# Side-chain substitutions in a minibinder against an OmpR/PhoB-type domain protein

The target is an OmpR/PhoB-type domain-containing protein from Erwiniaceae.

Target sequence: MTKVHITTNIEYDTQSRTFTCRHHDNLTLTHTQSRCFEALLHTELWQPLHKDELITILWGKCNNHFNYEPALIQKIYLLRKSLSSIGLNDIIVTIPRFGYKINEKHAREIRFNKEDTPRKGFISEIFDKISVLLRA

Starting minibinder sequence: SKEEILEELRSAYKRYKRYADYNQEQMKELPSSGLSEAKKKELHKEYQQDYDRTIEYMKIIAAMISFLENN

This is the structural model for those sequences.
């Protein structure tokens, strides 16, 4: 999966970490920014990703003496700032003292590949797996 | 495999429960929050909506787990 339709005017390429924009200069995310953004894209449409899960994705299970919460807050701030430059200033929502999600408005419009098919949620995907299991 | 699907379902159930508990706790804390009554009513509505949606997903997941464990 290399291309993600964000809106009619914005497409994201996961290989280049670059948004191609009709009405703005293109935006390329850093590796950390892209990992963070893509983690949020792959959650359930309205379900937030818990901050501990994001920390694990970004920095692994580093559980010694370092508190990654301030670093995560800074990464989210910078990611929001970058996305704001292409008009996506509301795409990441903070769920206080829990984590972050893609704004449900945008999540309903996001399509993987350029097909006019919304992404499947967890329930739909797991139902498909059960159906395959039963037919074998 | 069946066991892999069960593990995915159990993991998902735990994640959804964590969010359901978060919304329930936020609603319990609202009366003592110091916010205006209008803001409390707005937030309660939002927390209740996400709680209810999460509970419905947990019911579906539990049914899938039960089906696979018995078949």
């Amino acid at each position: 999966m290399t291309k993600v339709h964000i809106t009619t005017n914005i497409e994201y390429d996961t290989q280049s970490r670059t948004f191609t924009c009709r009405h703005h200069d293109n935006l390329t995310l850093t590796h950390t920014q892209s990992r963070c953004f893509e983690a949020l894209l792959h959650t359930e449409l309205w379900q937030p990703l818990h901050k501990d899960e994001l920390i694990t994705i970004l920095w692994g299970k580093c559980n010694n003496h370092f508190n990654y919460e301030p670093a995560l807050i800074q990464k989210i701030y910078l990611l929001r700032k970058s996305l704001s430059s292409i008009g996506l200033n509301d795409i990441i929502v903070t769920i206080p003292r829990f984590g972050y999600k893609i704004n449900e408005k945008h999540a309903r419009e996001i399509r993987f590949n350029k097909e006019d098919t919304p992404r499947k949620g967890f329930i739909s995907e797991i139902f498909d797996k059960i159906s395959v299991l039963l037919r074998a | 495999s069946k066991e892999e699907i069960l593990e995915e379902l159990r993991s998902a159930y735990k994640r959804y429960k964590r969010y359901a508990d978060y919304n329930q706790e936020q609603m319990k804390e609202l009366p003592s929050s110091g916010l205006s009554e209008a803001k409390k009513k707005e937030l309660h509505k939002e927390y209740q909506q996400d709680y209810d949606r999460t509970i419905e997903y947990m019911k579906i997941i539990a049914a899938m787990i039960s089906f696979l464990e018995n078949n």

All structures and binding effects described here are computed predictions, and none has been measured.

## 1. R15K, R18L and Y19I

The first mutant carries R15K, R18L and Y19I in helix 1, and its predicted binding is much weaker than that of its parent, the starting design. In the parent, R15 lies against target E53, while R18 hydrogen-bonds to target H50 and forms a salt bridge with D52. Binder Y19 rests on target W46, Q47, P48 and F98. The mutant cannot be placed reliably, so its contacts are unknown. Leucine cannot reproduce arginine's polar interactions, and isoleucine lacks tyrosine's broad face; either loss may contribute.

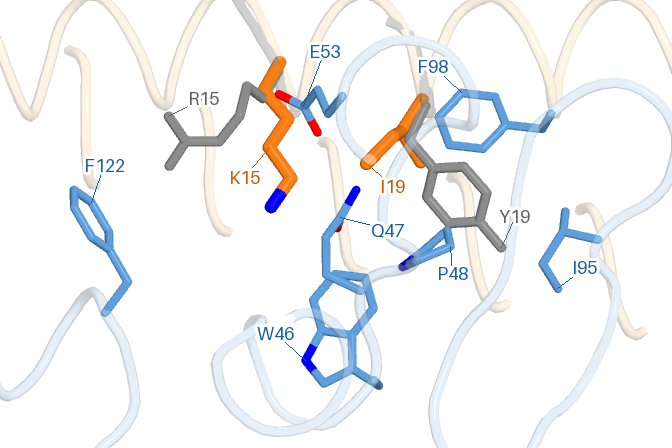
Y19I and R15K overlaid on the parent's pose, with old side chains in gray, new ones in orange, and target W46, Q47, P48, E53 and F98 among the residues in blue. These views use one predicted model apiece and draw its polar contacts as dashes; the text counts only contacts that most of the models share.

## 2. R18K and R53E

Combining R18K with R53E is expected to reduce affinity sharply. The parent's R53, in helix 2, touches target W46 and pairs with target E104. No dependable complex emerges for the mutant, but a glutamate here would plausibly repel E104. The shorter lysine at binder position 18 might also reach target H50 and D52 less well.

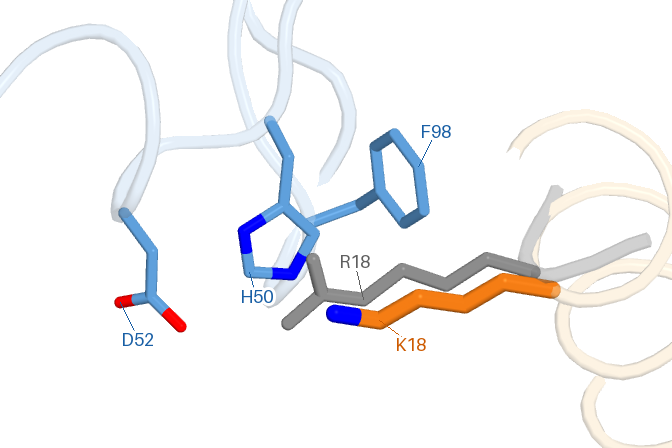
R18K overlaid on the parent's pose beside target H50, D52 and F98.

## 3. A12K and Y57L

Together, A12K and Y57L are predicted to improve binding. In helix 1, K12 keeps alanine's contact with target F122 and adds a salt bridge to target E44. In helix 2, L57 gives up tyrosine's contact with E44 but stays against target W46 and I123. Elsewhere, binder T54 gains a hydrogen bond to target Q47, and binder I61 meets F122.

Lysine seems suited to this boundary, offering a hydrocarbon stem to the ring and a charged tip to the acid, although its effect cannot be separated from that of Y57L. This mutant becomes the parent.

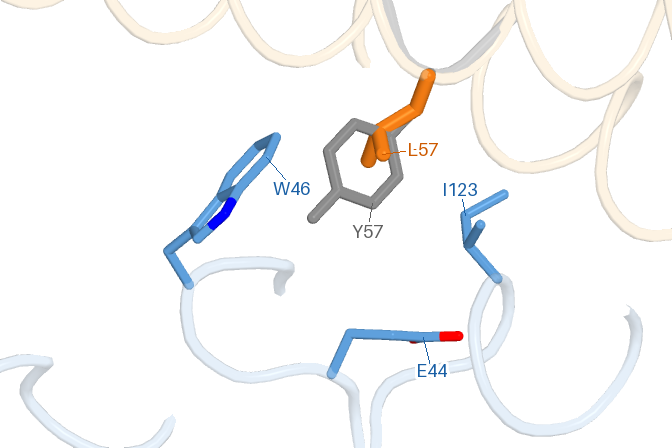
Y57L with target E44, W46 and I123.

## 4. K12E and Y16H

With K12E and Y16H, the design is far less likely to bind, by the model. The parent's K12 pairs with target E44, and its Y16 leans on target Q47. The mutant's position is uncertain, but replacing a salt bridge with neighboring negative charges is a likely penalty. The smaller ring at position 16 may add to it.

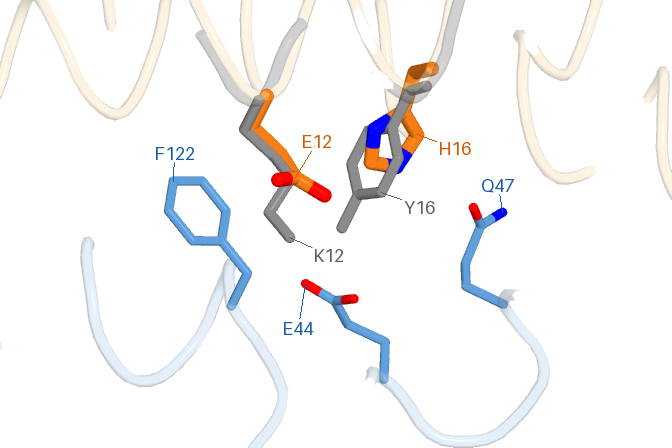
K12E and Y16H superimposed on the parent's pose near target E44, Q47 and F122.

## 5. Y16S, R18K and R53I

The set Y16S, R18K and R53I is computed to be unfavorable. Binder S16 loses tyrosine's contact with target Q47, and K18 retains target F98 but not H50. Binder I53 only grazes target L45 and Q47, whereas arginine reached W46 and paired with E104. Among other shifts, binder Y22 loses its hydrogen bond to the backbone of target P96. Shorter side chains appear to thin the interface in several places at once.

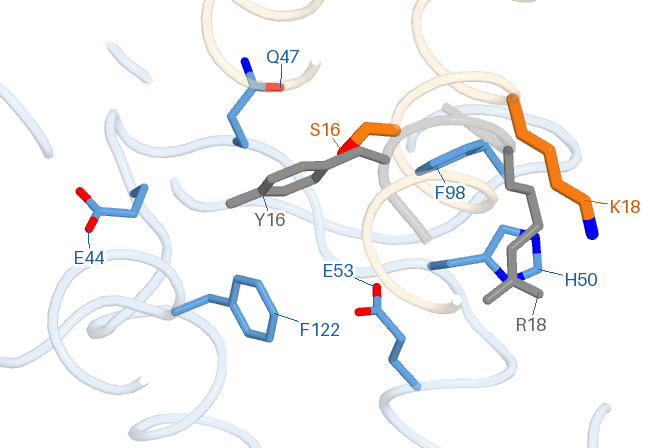
R18K and Y16S among target E44, Q47, H50, E53, F98 and F122.

## 6. E8Q, Y22L and T54Y

Introducing E8Q, Y22L and T54Y is predicted to impair binding severely. Binder Q8 trades a salt bridge with target K129 for a hydrogen bond. Binder L22 still touches target F98, but loses I95 and, having no hydroxyl, the bond to the P96 backbone.

The bulky binder Y54 spreads over target Q47, P48 and F98, bonding to the P48 backbone where threonine bonded to Q47. Helix 1 contacts also rearrange, with gains at Y19 and N23 and losses at R15, Y16 and R18. This mixed exchange does not readily explain so large a decline.

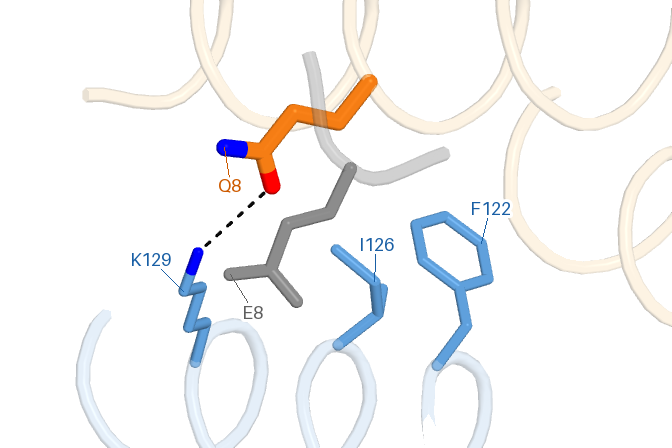
E8Q beside target F122, I126 and K129.

## 7. K12L and Y19T

For the mutant bearing K12L and Y19T, predicted binding is far weaker. Its geometry is too uncertain to assign contacts. Leucine cannot maintain the salt bridge from binder K12 to target E44, and threonine is probably too small to cover target Q47, P48 and F98 as Y19 does.

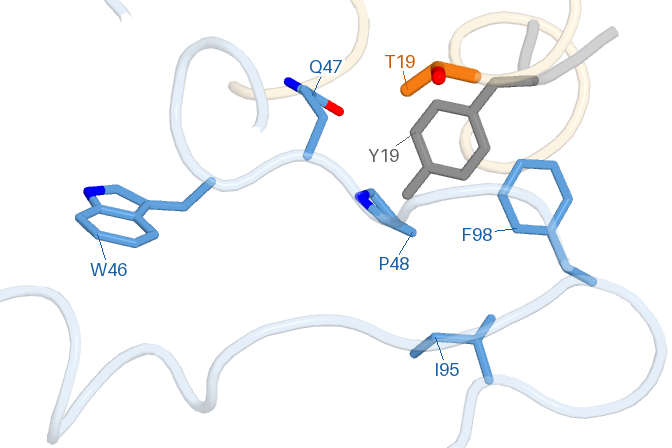
Y19T with target W46, Q47, P48, I95 and F98.

## 8. E8L, R15Y and N70S

The substitutions E8L, R15Y and N70S are expected to enhance affinity greatly. Binder L8 forgoes the salt bridge to target K129 and instead nestles against F122, I126 and K129. Binder Y15 likewise gives up a salt bridge, to target E53, and lies across H50, D52 and E53. Position 70 makes no lasting contact in either form.

Binder K12 now pairs with target E53, and binder L57 touches target E44, while binder R18 and Q26 loosen from target H50 and R97, respectively. Broader packing may be worth more than the lost ion pairs, which compete with water at a protein surface. All three substitutions pass into the new parent.

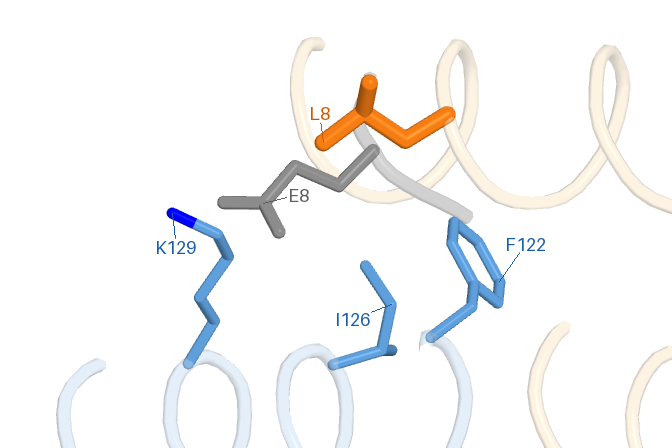
E8L next to target F122, I126 and K129.

## 9. I5F, Y19E and R53W

A mutant with I5F, Y19E and R53W is much less likely to bind, by the model, which finds no convincing arrangement for it. The parent's I5 fits among target I126, K129, I130 and L133, where a rigid phenyl ring may be too large. Y19E would bring a charge to the nonpolar target pair P48 and F98, and R53W removes the partner of target E104. Any of these could be responsible.

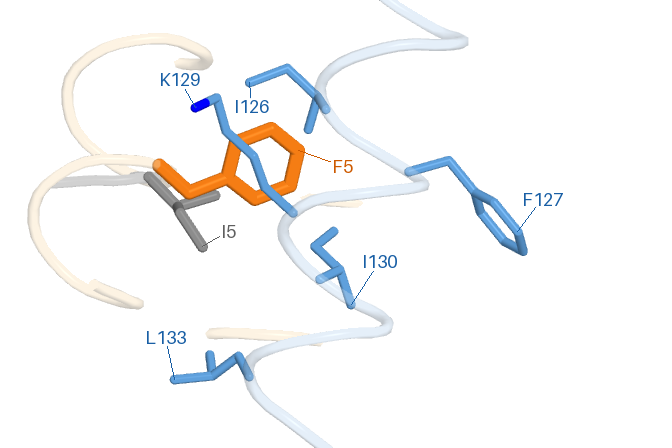
I5F overlaid on the parent's pose among target I126, F127, K129, I130 and L133.

## 10. T54D and M64E

In helix 2, the pair T54D and M64E is computed to be highly unfavorable. The parent's T54 hydrogen-bonds to target Q47, and its M64 rests on target I126. The mutant has no well-defined binding mode. A reasonable inference is that glutamate pays heavily to shed water against the target's hydrophobic helix, though aspartate may also disturb the bond to Q47.

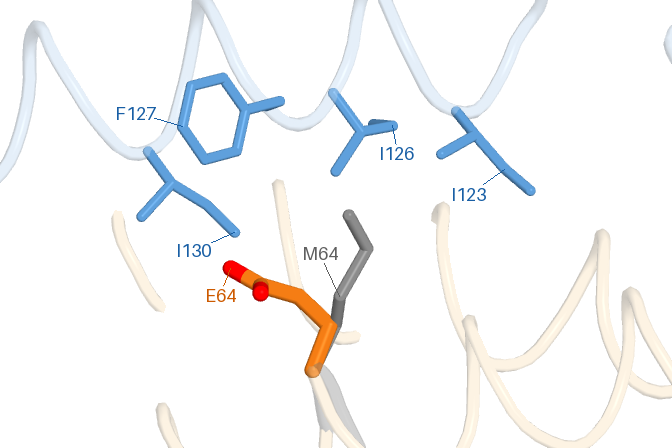
M64E superimposed on the parent's pose near target I123, I126, F127 and I130.

## 11. K12D, Y15K and R18K

Making K12D, Y15K and R18K together is expected to reduce affinity greatly. Binder D12 still touches target F122 but loses the salt bridge to target E53. Binder K15 takes over that pairing, without tyrosine's coverage of target H50 and D52. Closer contact of binder K18 with target H50 and F98 apparently does not compensate, nor does a restored bond from binder Q26 to target R97. The missing ring and the new acid near an acidic patch are both plausible causes.

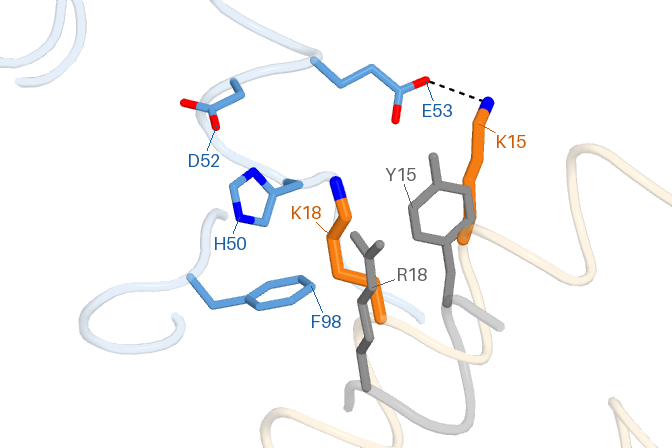
Y15K and R18K with target H50, D52, E53 and F98.

## 12. L9Y, Y19D and L57K

After L9Y, Y19D and L57K, predicted binding is much weaker. In the parent, L9 meets target F122 and I126, Y19 covers target P48 and F98, and L57 adjoins target E44 and L45. The mutant yields no trustworthy contacts, but added bulk at position 9 or charges at the other packing sites could disrupt the fit.

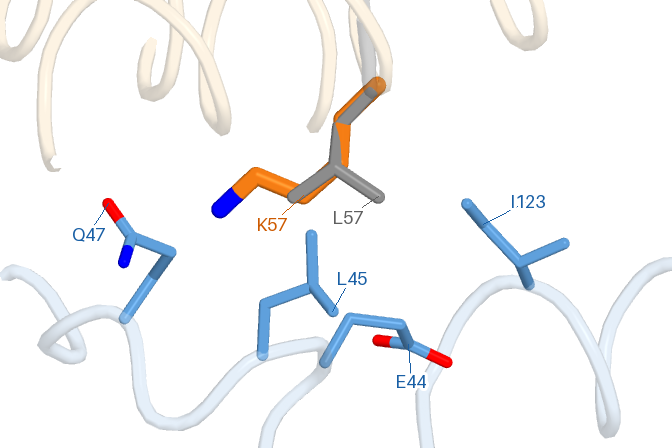
L57K overlaid on the parent's pose beside target E44, L45, Q47 and I123.

## 13. L8E and D50S

L8E with D50S leaves predicted binding essentially unchanged. Binder E8 recovers its salt bridge to target K129 while touching F122 and I126, and binder S50 loses aspartate's salt bridge to target K101. Unless their effects cancel, both positions are tolerant. This hints that R15Y mattered more than E8L in mutant 8. The parent is retained.

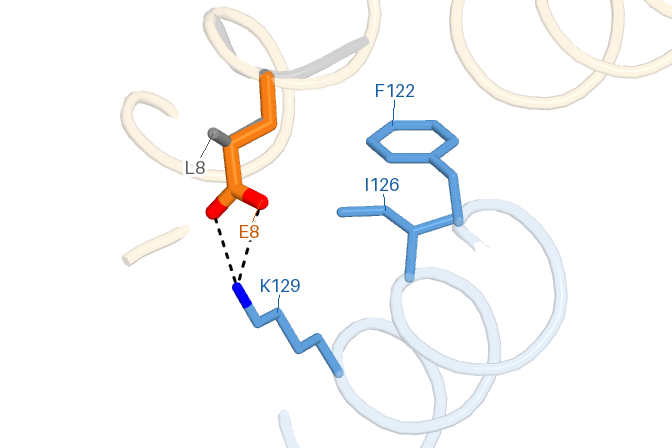
L8E alongside target F122, I126 and K129.

## 14. L8I, K12R and R53K

The combination L8I, K12R and R53K is computed to be roughly neutral. Binder I8 keeps target F122 and I126 but no longer reaches K129. Binder R12 preserves the salt bridge to target E53, and binder K53 the one to target E104. Positive charge on a long side chain seems to matter more than which basic residue supplies it. These substitutions are not carried forward.

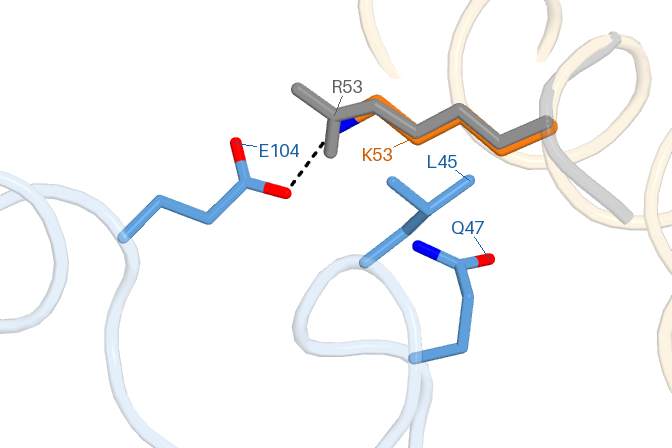
R53K with target L45, Q47 and E104.

## 15. Y19H and D50S

Pairing Y19H with D50S is predicted to impair binding greatly. The parent's Y19 sits on target P48 and F98, and its D50 pairs with target K101; the mutant cannot be positioned with confidence. Because D50S is tolerated in mutant 13, Y19H is the likelier cause. Histidine is aromatic, but perhaps too small and polar for this patch.

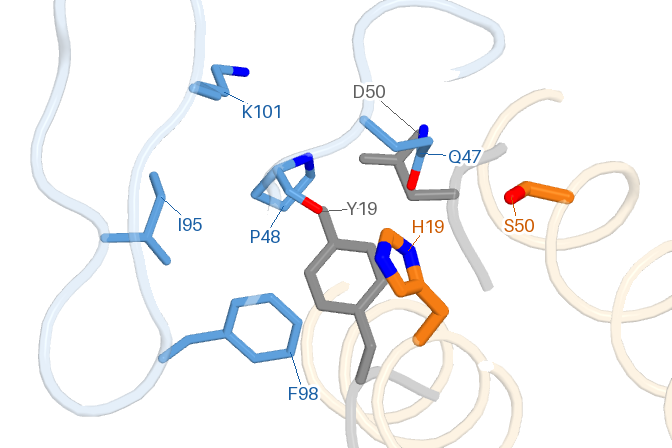
Y19H and D50S near target Q47, P48, I95, F98 and K101.

## 16. I5W, R18Q and R53H

With I5W, R18Q and R53H, the design is less likely to bind, by the model. Binder W5 fails to engage the site that isoleucine fills among target I126, K129, I130 and L133. Neighboring binder L8 and L9 lose contacts too, suggesting that the large ring unsettles the helix pairing. Binder H53 keeps target L45 but loses Q47 and the E104 salt bridge. A new hydrogen bond from binder Q18 to target H50 seems insufficient to offset these losses.

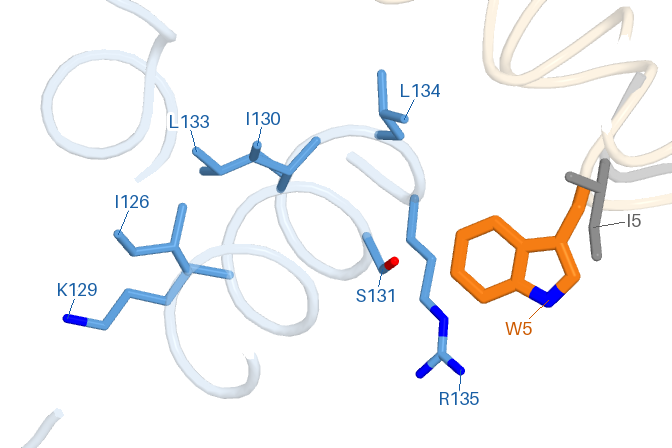
I5W with target I126, K129, I130, L133 and L134.

## What the target asks of a binder

The best design overall is mutant 8, which carries E8L, A12K, R15Y, Y57L and N70S. Its interface is modelled with confidence, and its predicted binding is far stronger than that of the starting design.

Final sequence: SKEEILELLRSKYKYYKRYADYNQEQMKELPSSGLSEAKKKELHKEYQQDYDRTIELMKIIAAMISFLESN

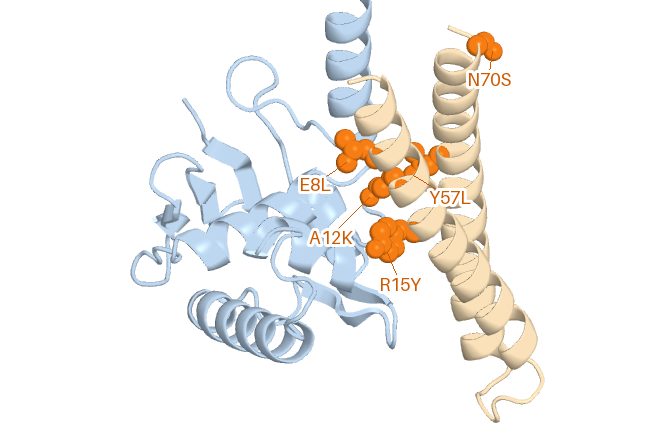
The final complex, with the target in pale blue, the binder in pale orange, and side chains that differ from the start as orange spheres.

The predictions favor a hydrophobic binder face along the target helix spanning F122 to L134, supplied by binder I5, L9, I60, I61, M64, F67 and L68. At its edge, position 8 accepts leucine, isoleucine or glutamate. A second patch suits tyrosines: binder Y15 over target H50, D52 and E53, binder Y19 on target P48 and F98, and binder Y22 against target I95. The case for Y19 is the most consistent, since every mutant lacking it loses a reliable pose. Lysine or arginine is favored at binder positions 12 and 53, opposite target E53 and E104, respectively.

The predictions disfavor replacing binder Y19, putting acids at position 12, or removing the positive charge at 53. They also count against large aromatics at 5, tyrosine or aspartate at 54, and charges at 57 or 64. Because the substitutions come in combinations, each of these single-position preferences remains an inference.